# Mutating a nanobody against nucleoside 2-deoxyribosyltransferase

Target, nucleoside 2-deoxyribosyltransferase from Verrucomicrobiota: MKYYIASKLENHAAHNRLRDSLTAIGHTITYDWTHHGAVYRHGLERIREVAKLETLGVLNADVVIVLWPGGRGTHTELGMALGAGKPVIFISDDERHHQATTETCAFYHHPLVTRGRTVAEVPALLDRLNTTDHESPRHGGDSN

Starting nanobody, numbered sequentially: EVQLVESGGGLVQAGGSLRLSCVASGIIVSKYLMAWYRQPPGNERDWVATIAGSRTLYADSVKGRFTVSRDNAKNTLYLQMNSLEPEDTATYYCWDNPRNIWGQGTLVTVSS

Predicted structure:
Amino acid sequence: MKYYIASKLENHAAHNRLRDSLTAIGHTITYDWTHHGAVYRHGLERIREVAKLETLGVLNADVVIVLWPGGRGTHTELGMALGAGKPVIFISDDERHHQATTETCAFYHHPLVTRGRTVAEVPALLDRLNTTDHESPRHGGDSN
Amino acid sequence: EVQLVESGGGLVQAGGSLRLSCVASGIIVSKYLMAWYRQPPGNERDWVATIAGSRTLYADSVKGRFTVSRDNAKNTLYLQMNSLEPEDTATYYCWDNPRNIWGQGTLVTVSS
């Protein structure tokens, strides 16, 4: 599967561990934002470039994986994925995100979202999505 | 094992055209987000164009003049550069995002 990982910049270690494990079993990342470093130091032109590339990364993915903690950009990417009709895997070890608490968000409970608690769950969750998705026609996104 | 090799750079008069090639080995170019960047002499590397699947994106400074494409049978990424200007003078690099692999670069010099 082609995947995109949405998370905070500061969560790059968890991103990289997940990327390395998924690469080892034959999945392909669509865009790895950890390669561009801290963007705000390089002005608005670089920020616009990163926005274009990360948007394309989301739109070219078969599945978007949200790793908590996330910020404004992570939630924007979650919204893009849902709006494009893409399955999402949401990983958080904070039980308040999985329950009806003030810390959850309605979009964590969207029908396209599968919630998990640990990065270790992601390969099995991807397998279930890949098996289910084989017979369905695509409903409006580009894919390659 | 992954390698990207650019070619097609050279000296060209303003208003002219060049086509750059990036031959990939160890990866399949159709599976990955690939990009062209350029580094003008004495300056930072600037984004030029991106291709992923059927989607393409361009920097405002090259939109309408440059076209990124690929030939999956040859495992090759292309940059067609038209209406070249002296400001396009740079070393051009192709980039494989997932593995953070850059080519060696190919120099484009646009004379006035």
């Amino acid at each position: 599967m082609k995947y995109y990982i949405a998370s905070k910049l500061e969560n790059h270690a968890a991103h990289n561990r997940l990327r390395d494990s998924l690469t080892a079993i034959g999945h392909t990342i669509t865009y790895d934002w950890t390669h561009h470093g801290a963007v705000y130091r390089h002005g608005l032109e670089r920020i616009r470039e990163v926005a274009k590339l990360e948007t394309l990364g989301v739109l070219n993915a078969d599945v978007v994986i949200v790793l908590w903690p996330g910020g404004r950009g992570t939630h924007t990417e979650l919204g893009m994925a849902l709006g494009a009709g893409k399955p999402v895997i949401f990983i958080s070890d904070d039980e308040r995100h999985h329950q009806a608490t003030t810390e959850t968000c309605a979009f964590y409970h969207h029908p396209l979202v599968t919630r998990g608690r640990t990065v270790a769950e992601v390969p099995a969750l991807l397998d279930r999505l890949n098996t289910t998705d084989h017979e369905s026609p695509r409903h409006g996104g580009d894919s390659n | 094992e992954v390698q990207l090799v650019e070619s097609g750079g050279g000296l060209v008069q303003a208003g002219g055209s060049l086509r750059l090639s990036c031959v990939a080995s160890g990866i399949i170019v159709s599976k990955y987000l690939m990009a062209w960047y350029r580094q003008p002499p004495g300056n930072e590397r600037d984004w030029v164009a991106t291709i992923a699947g059927s989607r393409t994106l361009y920097a405002d400074s090259v939109k309408g003049r440059f076209t990124v494409s690929r030939d999956n049978a040859k495992n090759t990424l292309y940059l067609q550069m038209n209406s070249l200007e002296p400001e396009d003078t740079a070393t051009y690099y192709c980039w494989d995002n997932p593995r953070n692999i850059w080519g060696q670069g190919t120099l484009v010099t646009v004379s006035s």

All structures and outcomes below were predicted by computation, and none was measured in the laboratory.

## Round 1: L33V, R55L, L57P

The combination L33V, R55L and L57P scored below the starting design. Leu33 in CDR1 had rested against target Tyr31. In CDR2, Arg55 had hydrogen-bonded to the target's Leu59 backbone, and Leu57 had touched target Lys52 and Leu56. The variant could not be placed reliably, perhaps partly because leucine's side chain cannot hydrogen-bond.

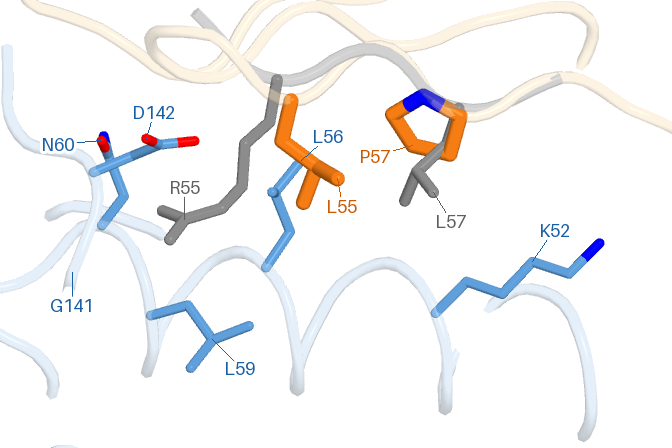
R55L and L57P overlaid on the earlier pose near target Lys52, Leu56 and Leu59, with old side chains gray, new ones orange and target residues blue. Here and below, any dashes link polar atoms that lie close in one sampled model; only those that persist from model to model count as bonds in the text.

## Round 2: G53D

G53D was predicted to boost binding. Gly53 in CDR2 had only grazed target Asn60, whereas aspartate formed a salt bridge with Lys2 on a target strand. This charge pairing probably explained the gain, and the variant became the incumbent.

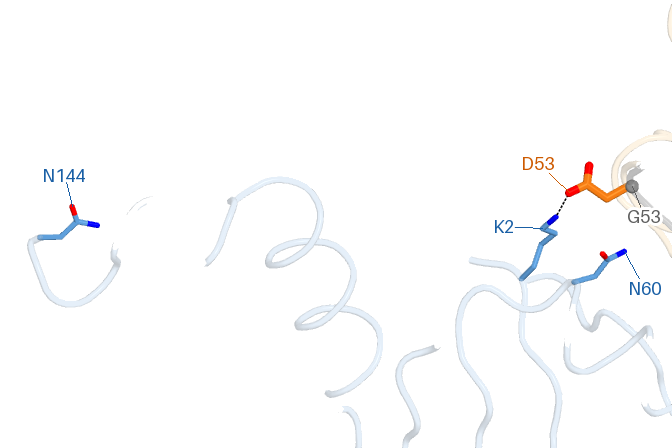
G53D with target Lys2 and Asn60.

## Round 3: N97T, R99I

Together, N97T and R99I in CDR3 scored far below the incumbent, with no dependable pose. Arg99 had merely brushed target His35, but Asn97 had lain against target Tyr31 and Asp32, hydrogen-bonding to the Asp32 backbone and, through its own backbone, to His35. The shorter, branched threonine may have fitted this loop poorly.

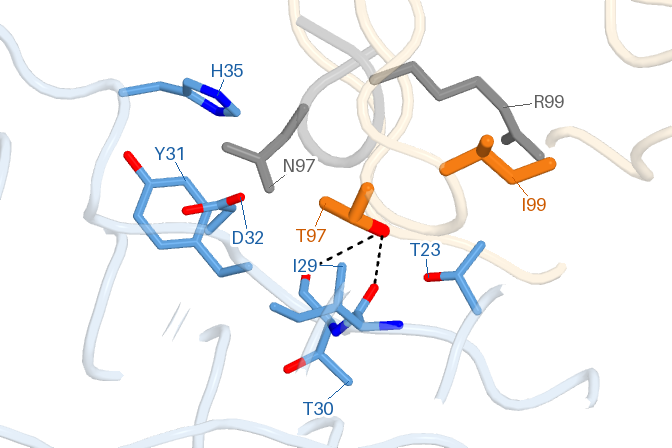
N97T and R99I with target Tyr31, Asp32 and His35.

## Round 4: L33R, D53L

Pairing L33R with D53L was predicted to diminish binding sharply, and the pose became uncertain. The binder now had a charge where Leu33 had met target Tyr31, and lacked the carboxylate that had paired with target Lys2. Either change could have been responsible.

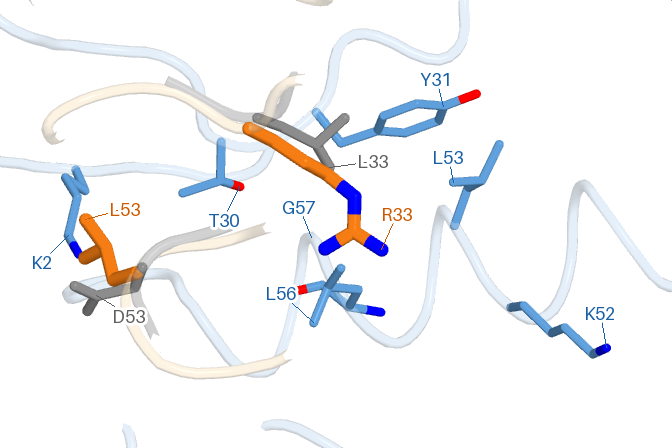
L33R and D53L overlaid on the earlier pose near target Lys2 and Tyr31.

## Round 5: T50Y, D53P, R99Y

With T50Y, D53P and R99Y, the design scored far below the incumbent and had no reliable placement. Tyrosine may have been too bulky where Thr50 in CDR2 had contacted target Leu53, and proline could not maintain the salt bridge to target Lys2.

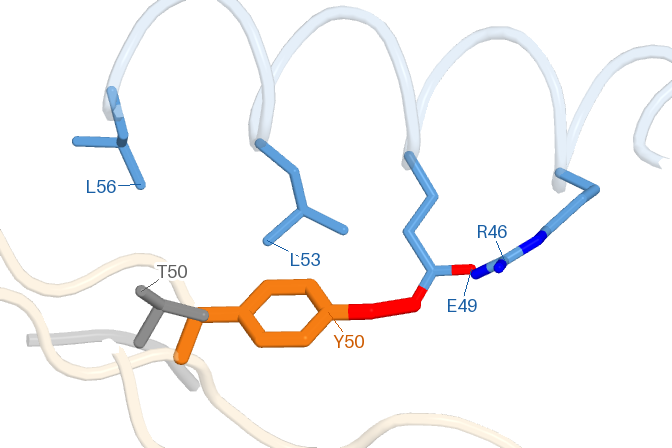
T50Y with target Glu49, Leu53 and Leu56.

## Round 6: L57S

L57S scored about level with the incumbent and was not retained. Serine kept leucine's contact with target Leu56 but not with Lys52. Binder Ala52 also lost touch with target Leu56, and binder Trp95 with target His35. A large hydrophobic side chain therefore seemed dispensable at binder position 57.

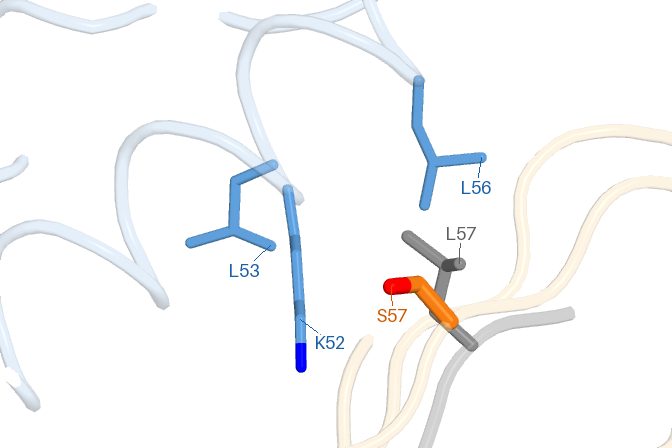
L57S with target Lys52, Leu53 and Leu56.

## Round 7: R55N, N97F

R55N with N97F greatly diminished predicted binding, leaving no credible pose. Asparagine may have been too short to replace Arg55, which in the incumbent hydrogen-bonded to target Asn60 as well as Leu59. Phenylalanine lacked the amide that Asn97 had offered the target's Asp32 backbone.

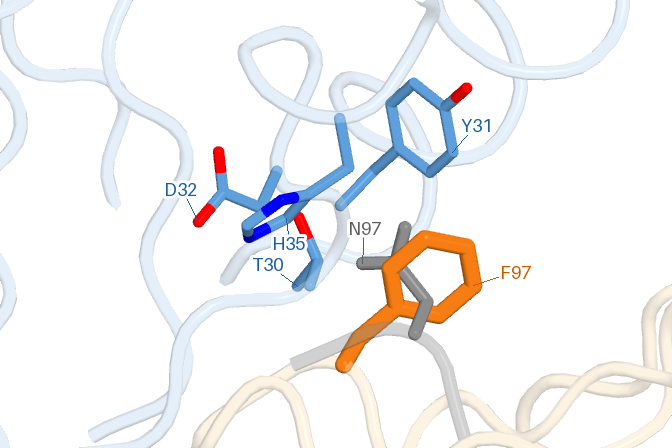
N97F with target Tyr31, Asp32 and His35.

## Round 8: L33H, D53E, N97Q

The mutations L33H, D53E and N97Q scored far below the incumbent, and no pose could be trusted. Histidine brought polarity beside target Tyr31, while the other mutations preserved their chemical groups but added length. Exact reach toward target Lys2 or Asp32 may have mattered, although neither was tested separately.

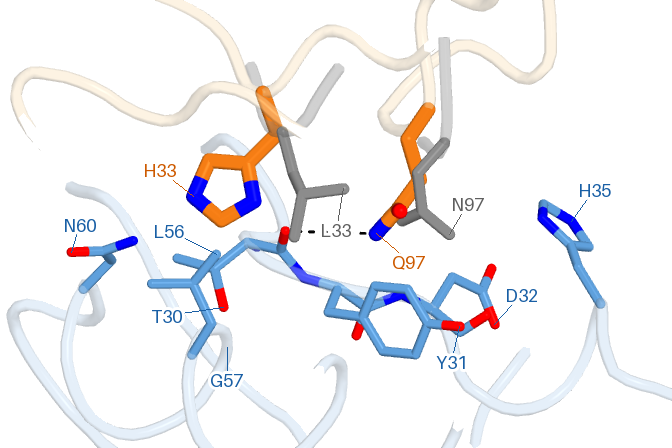
L33H and N97Q with target Tyr31, Asp32 and His35.

## Round 9: R55Y, L57A, N100G

Combining R55Y, L57A and N100G was predicted to diminish binding substantially. The complex was too uncertain to interpret. Since binder position 57 had tolerated serine, likelier causes were the loss of Arg55's hydrogen bonds or of the contact between CDR3 Asn100 and target His35.

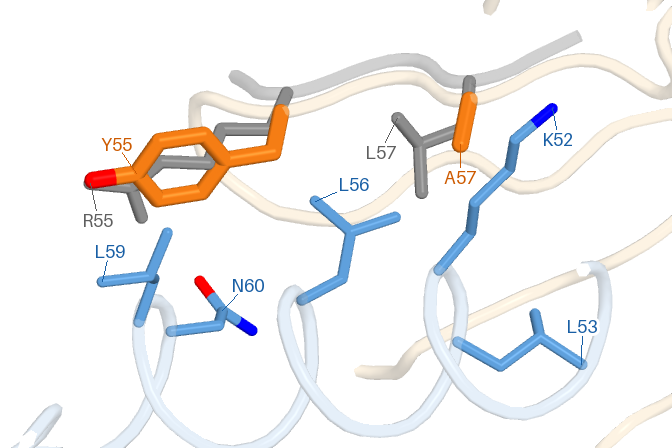
R55Y and L57A with target Leu56, Leu59 and Asn60.

## Round 10: L33K, L57A, N97L

A variant carrying L33K, L57A and N97L scored far below the incumbent, without a convincing pose. Lysine put a charge where Leu33 had met target Tyr31, and leucine could not reproduce Asn97's side-chain hydrogen bond to the target backbone. The individual effects remained unresolved.

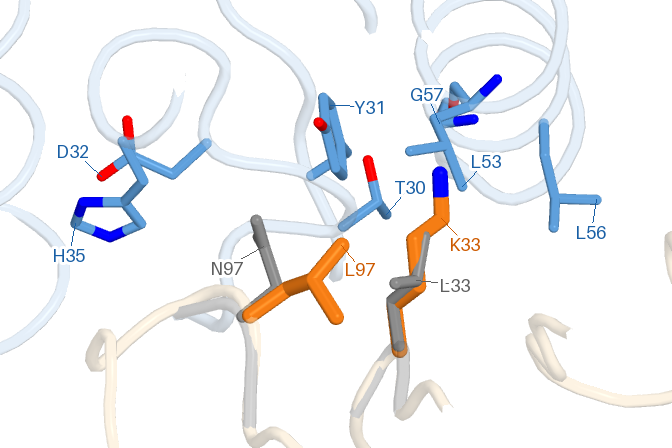
N97L and L33K overlaid on the earlier pose near target Tyr31, Asp32 and His35.

## Round 11: L57A, P98G

L57A with P98G scored far above the incumbent and replaced it. Ala57 retained contact with target Leu56 but not Lys52. In CDR3, Pro98 had rested on target Ile29, whereas glycine only skimmed target His35. Binder Lys31 gained contact with target Thr28, and binder Ala52 lost it with target Leu56.

These contacts did not explain so large a gain. Glycine may have let CDR3 settle more comfortably, but neither mutation was tested alone.

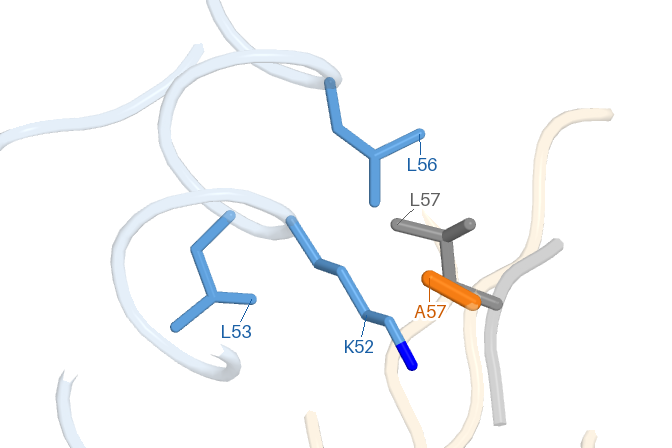
L57A with target Lys52, Leu53 and Leu56.

## Round 12: I28A, S30D, S54D

I28A and S30D in CDR1, with S54D in CDR2, were predicted to boost binding, and all were carried forward. None of these positions touched the target consistently, before or after. Binder Asp53 gained contact with target Asn60, while binder Lys31 lost its contact with target Thr28. The benefit was presumably indirect, through loop shape or overall charge.

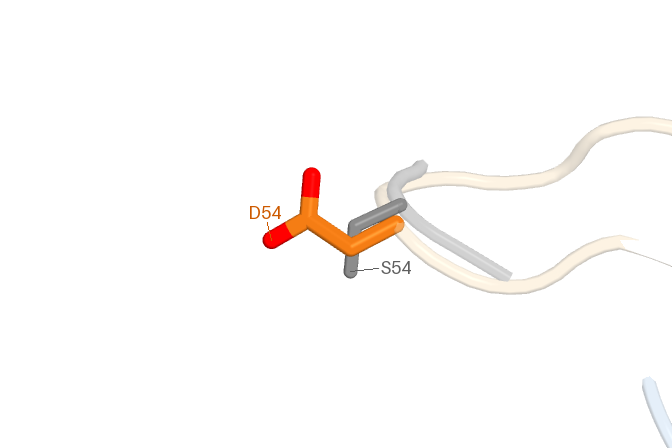
S54D, with no target residue close enough to be drawn.

## Round 13: T50R, D53R

T50R plus D53R scored far below the new incumbent and yielded no trustworthy pose. A long, charged side chain replaced Thr50 against the target's hydrophobic Leu53 and Leu56. The charge reversal at binder position 53 probably turned attraction to target Lys2 into repulsion.

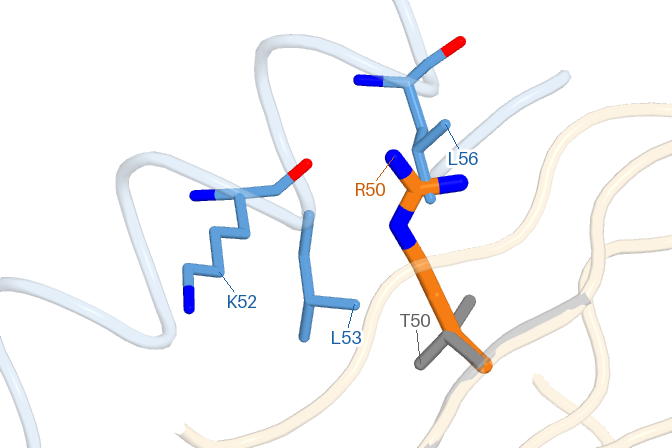
T50R overlaid on the earlier pose near target Lys52, Leu53 and Leu56.

## Round 14: L33R, Y58G, N100W

Predicted binding was greatly diminished by L33R, Y58G and N100W, and placement was again uncertain. Arginine replaced the hydrophobic partner of target Tyr31, and tryptophan may have crowded target His35. Tyr58 in CDR2 had hydrogen-bonded to target Lys52 through its backbone, which glycine might have loosened.

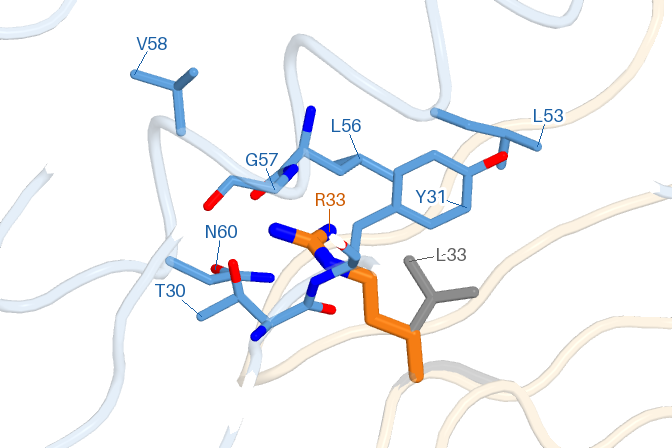
L33R overlaid on the earlier pose near target Tyr31, Leu53 and Leu56.

## Round 15: L33I, N97D

L33I and N97D scored far below the incumbent, with no reliable complex despite nearly unchanged side-chain sizes. Isoleucine altered the branching beside target Tyr31. Aspartate lacked asparagine's hydrogen-bond donor and may have been repelled by target Asp32.

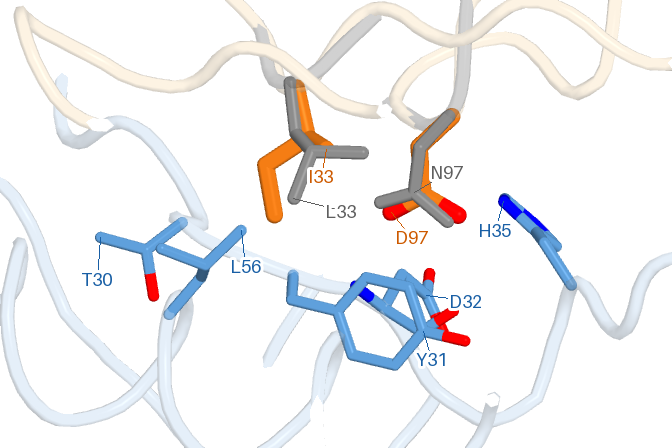
N97D and L33I overlaid on the earlier pose near target Tyr31, Asp32 and His35.

## Round 16: A52W, Y58F

A52W with Y58F was predicted to diminish binding markedly. Phe58 preserved the backbone hydrogen bond to target Lys52. Trp52 in CDR2 touched target Lys2, Thr30 and Asn60, but Ala52's backbone hydrogen bond to Asn60 disappeared, as did binder Asp53's contact with that residue. The large ring may have displaced CDR2, although a contribution from Y58F could not be excluded.

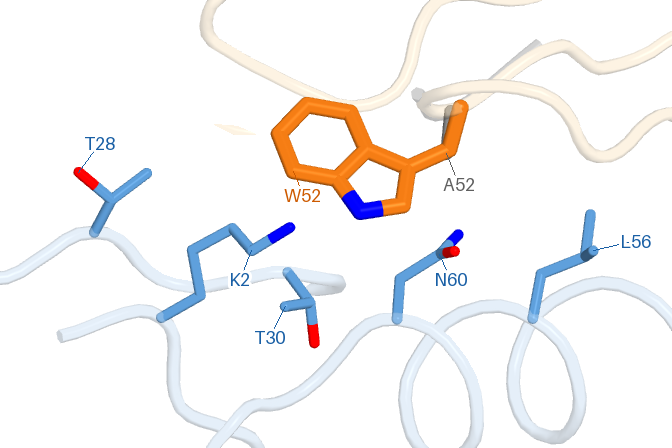
A52W with target Lys2, Thr30 and Asn60.

## What the predictions favored

The best design came from round 12 and carried I28A, S30D, G53D, S54D, L57A and P98G. It scored far above the start, with a confidently modelled interface.

Final nanobody: EVQLVESGGGLVQAGGSLRLSCVASGIAVDKYLMAWYRQPPGNERDWVATIADDRTAYADSVKGRFTVSRDNAKNTLYLQMNSLEPEDTATYYCWDNGRNIWGQGTLVTVSS

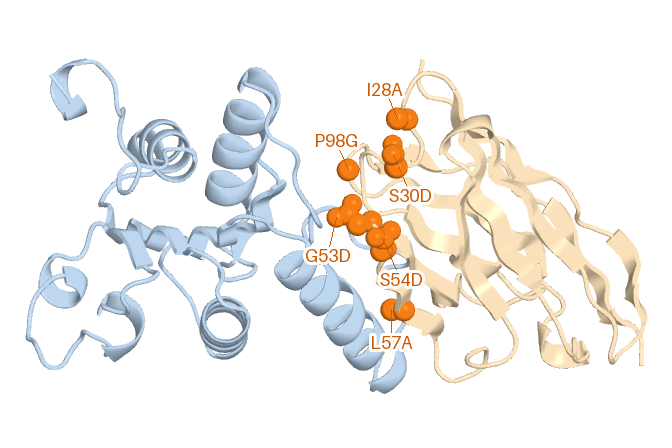
The final complex, with the target pale blue, the binder pale orange and side chains differing from the start as orange spheres.

Around the target's Tyr31–His35 loop, the predictions favored retaining binder Leu33, Trp95, Asn97 and Asn100, which combined hydrophobic contact with hydrogen bonding. Along the helix bearing target Leu53, Leu56 and Asn60, they favored compact binder residues at 50 and 52, alongside Trp47 and the hydrogen-bonding Arg55. Small residues at binder positions 57 and 98 were favored as a pair.

The clearest individual gain came from binder Asp53 opposite target Lys2. The framework, never mutated, also paired binder Asp46 with target Arg41, and binder Asp60 with target Lys52.

The predictions argued against bulk at binder positions 50 and 52, loss of Asp53, and replacement of Leu33, Arg55 or Asn97, though these warnings all rested on combined mutations.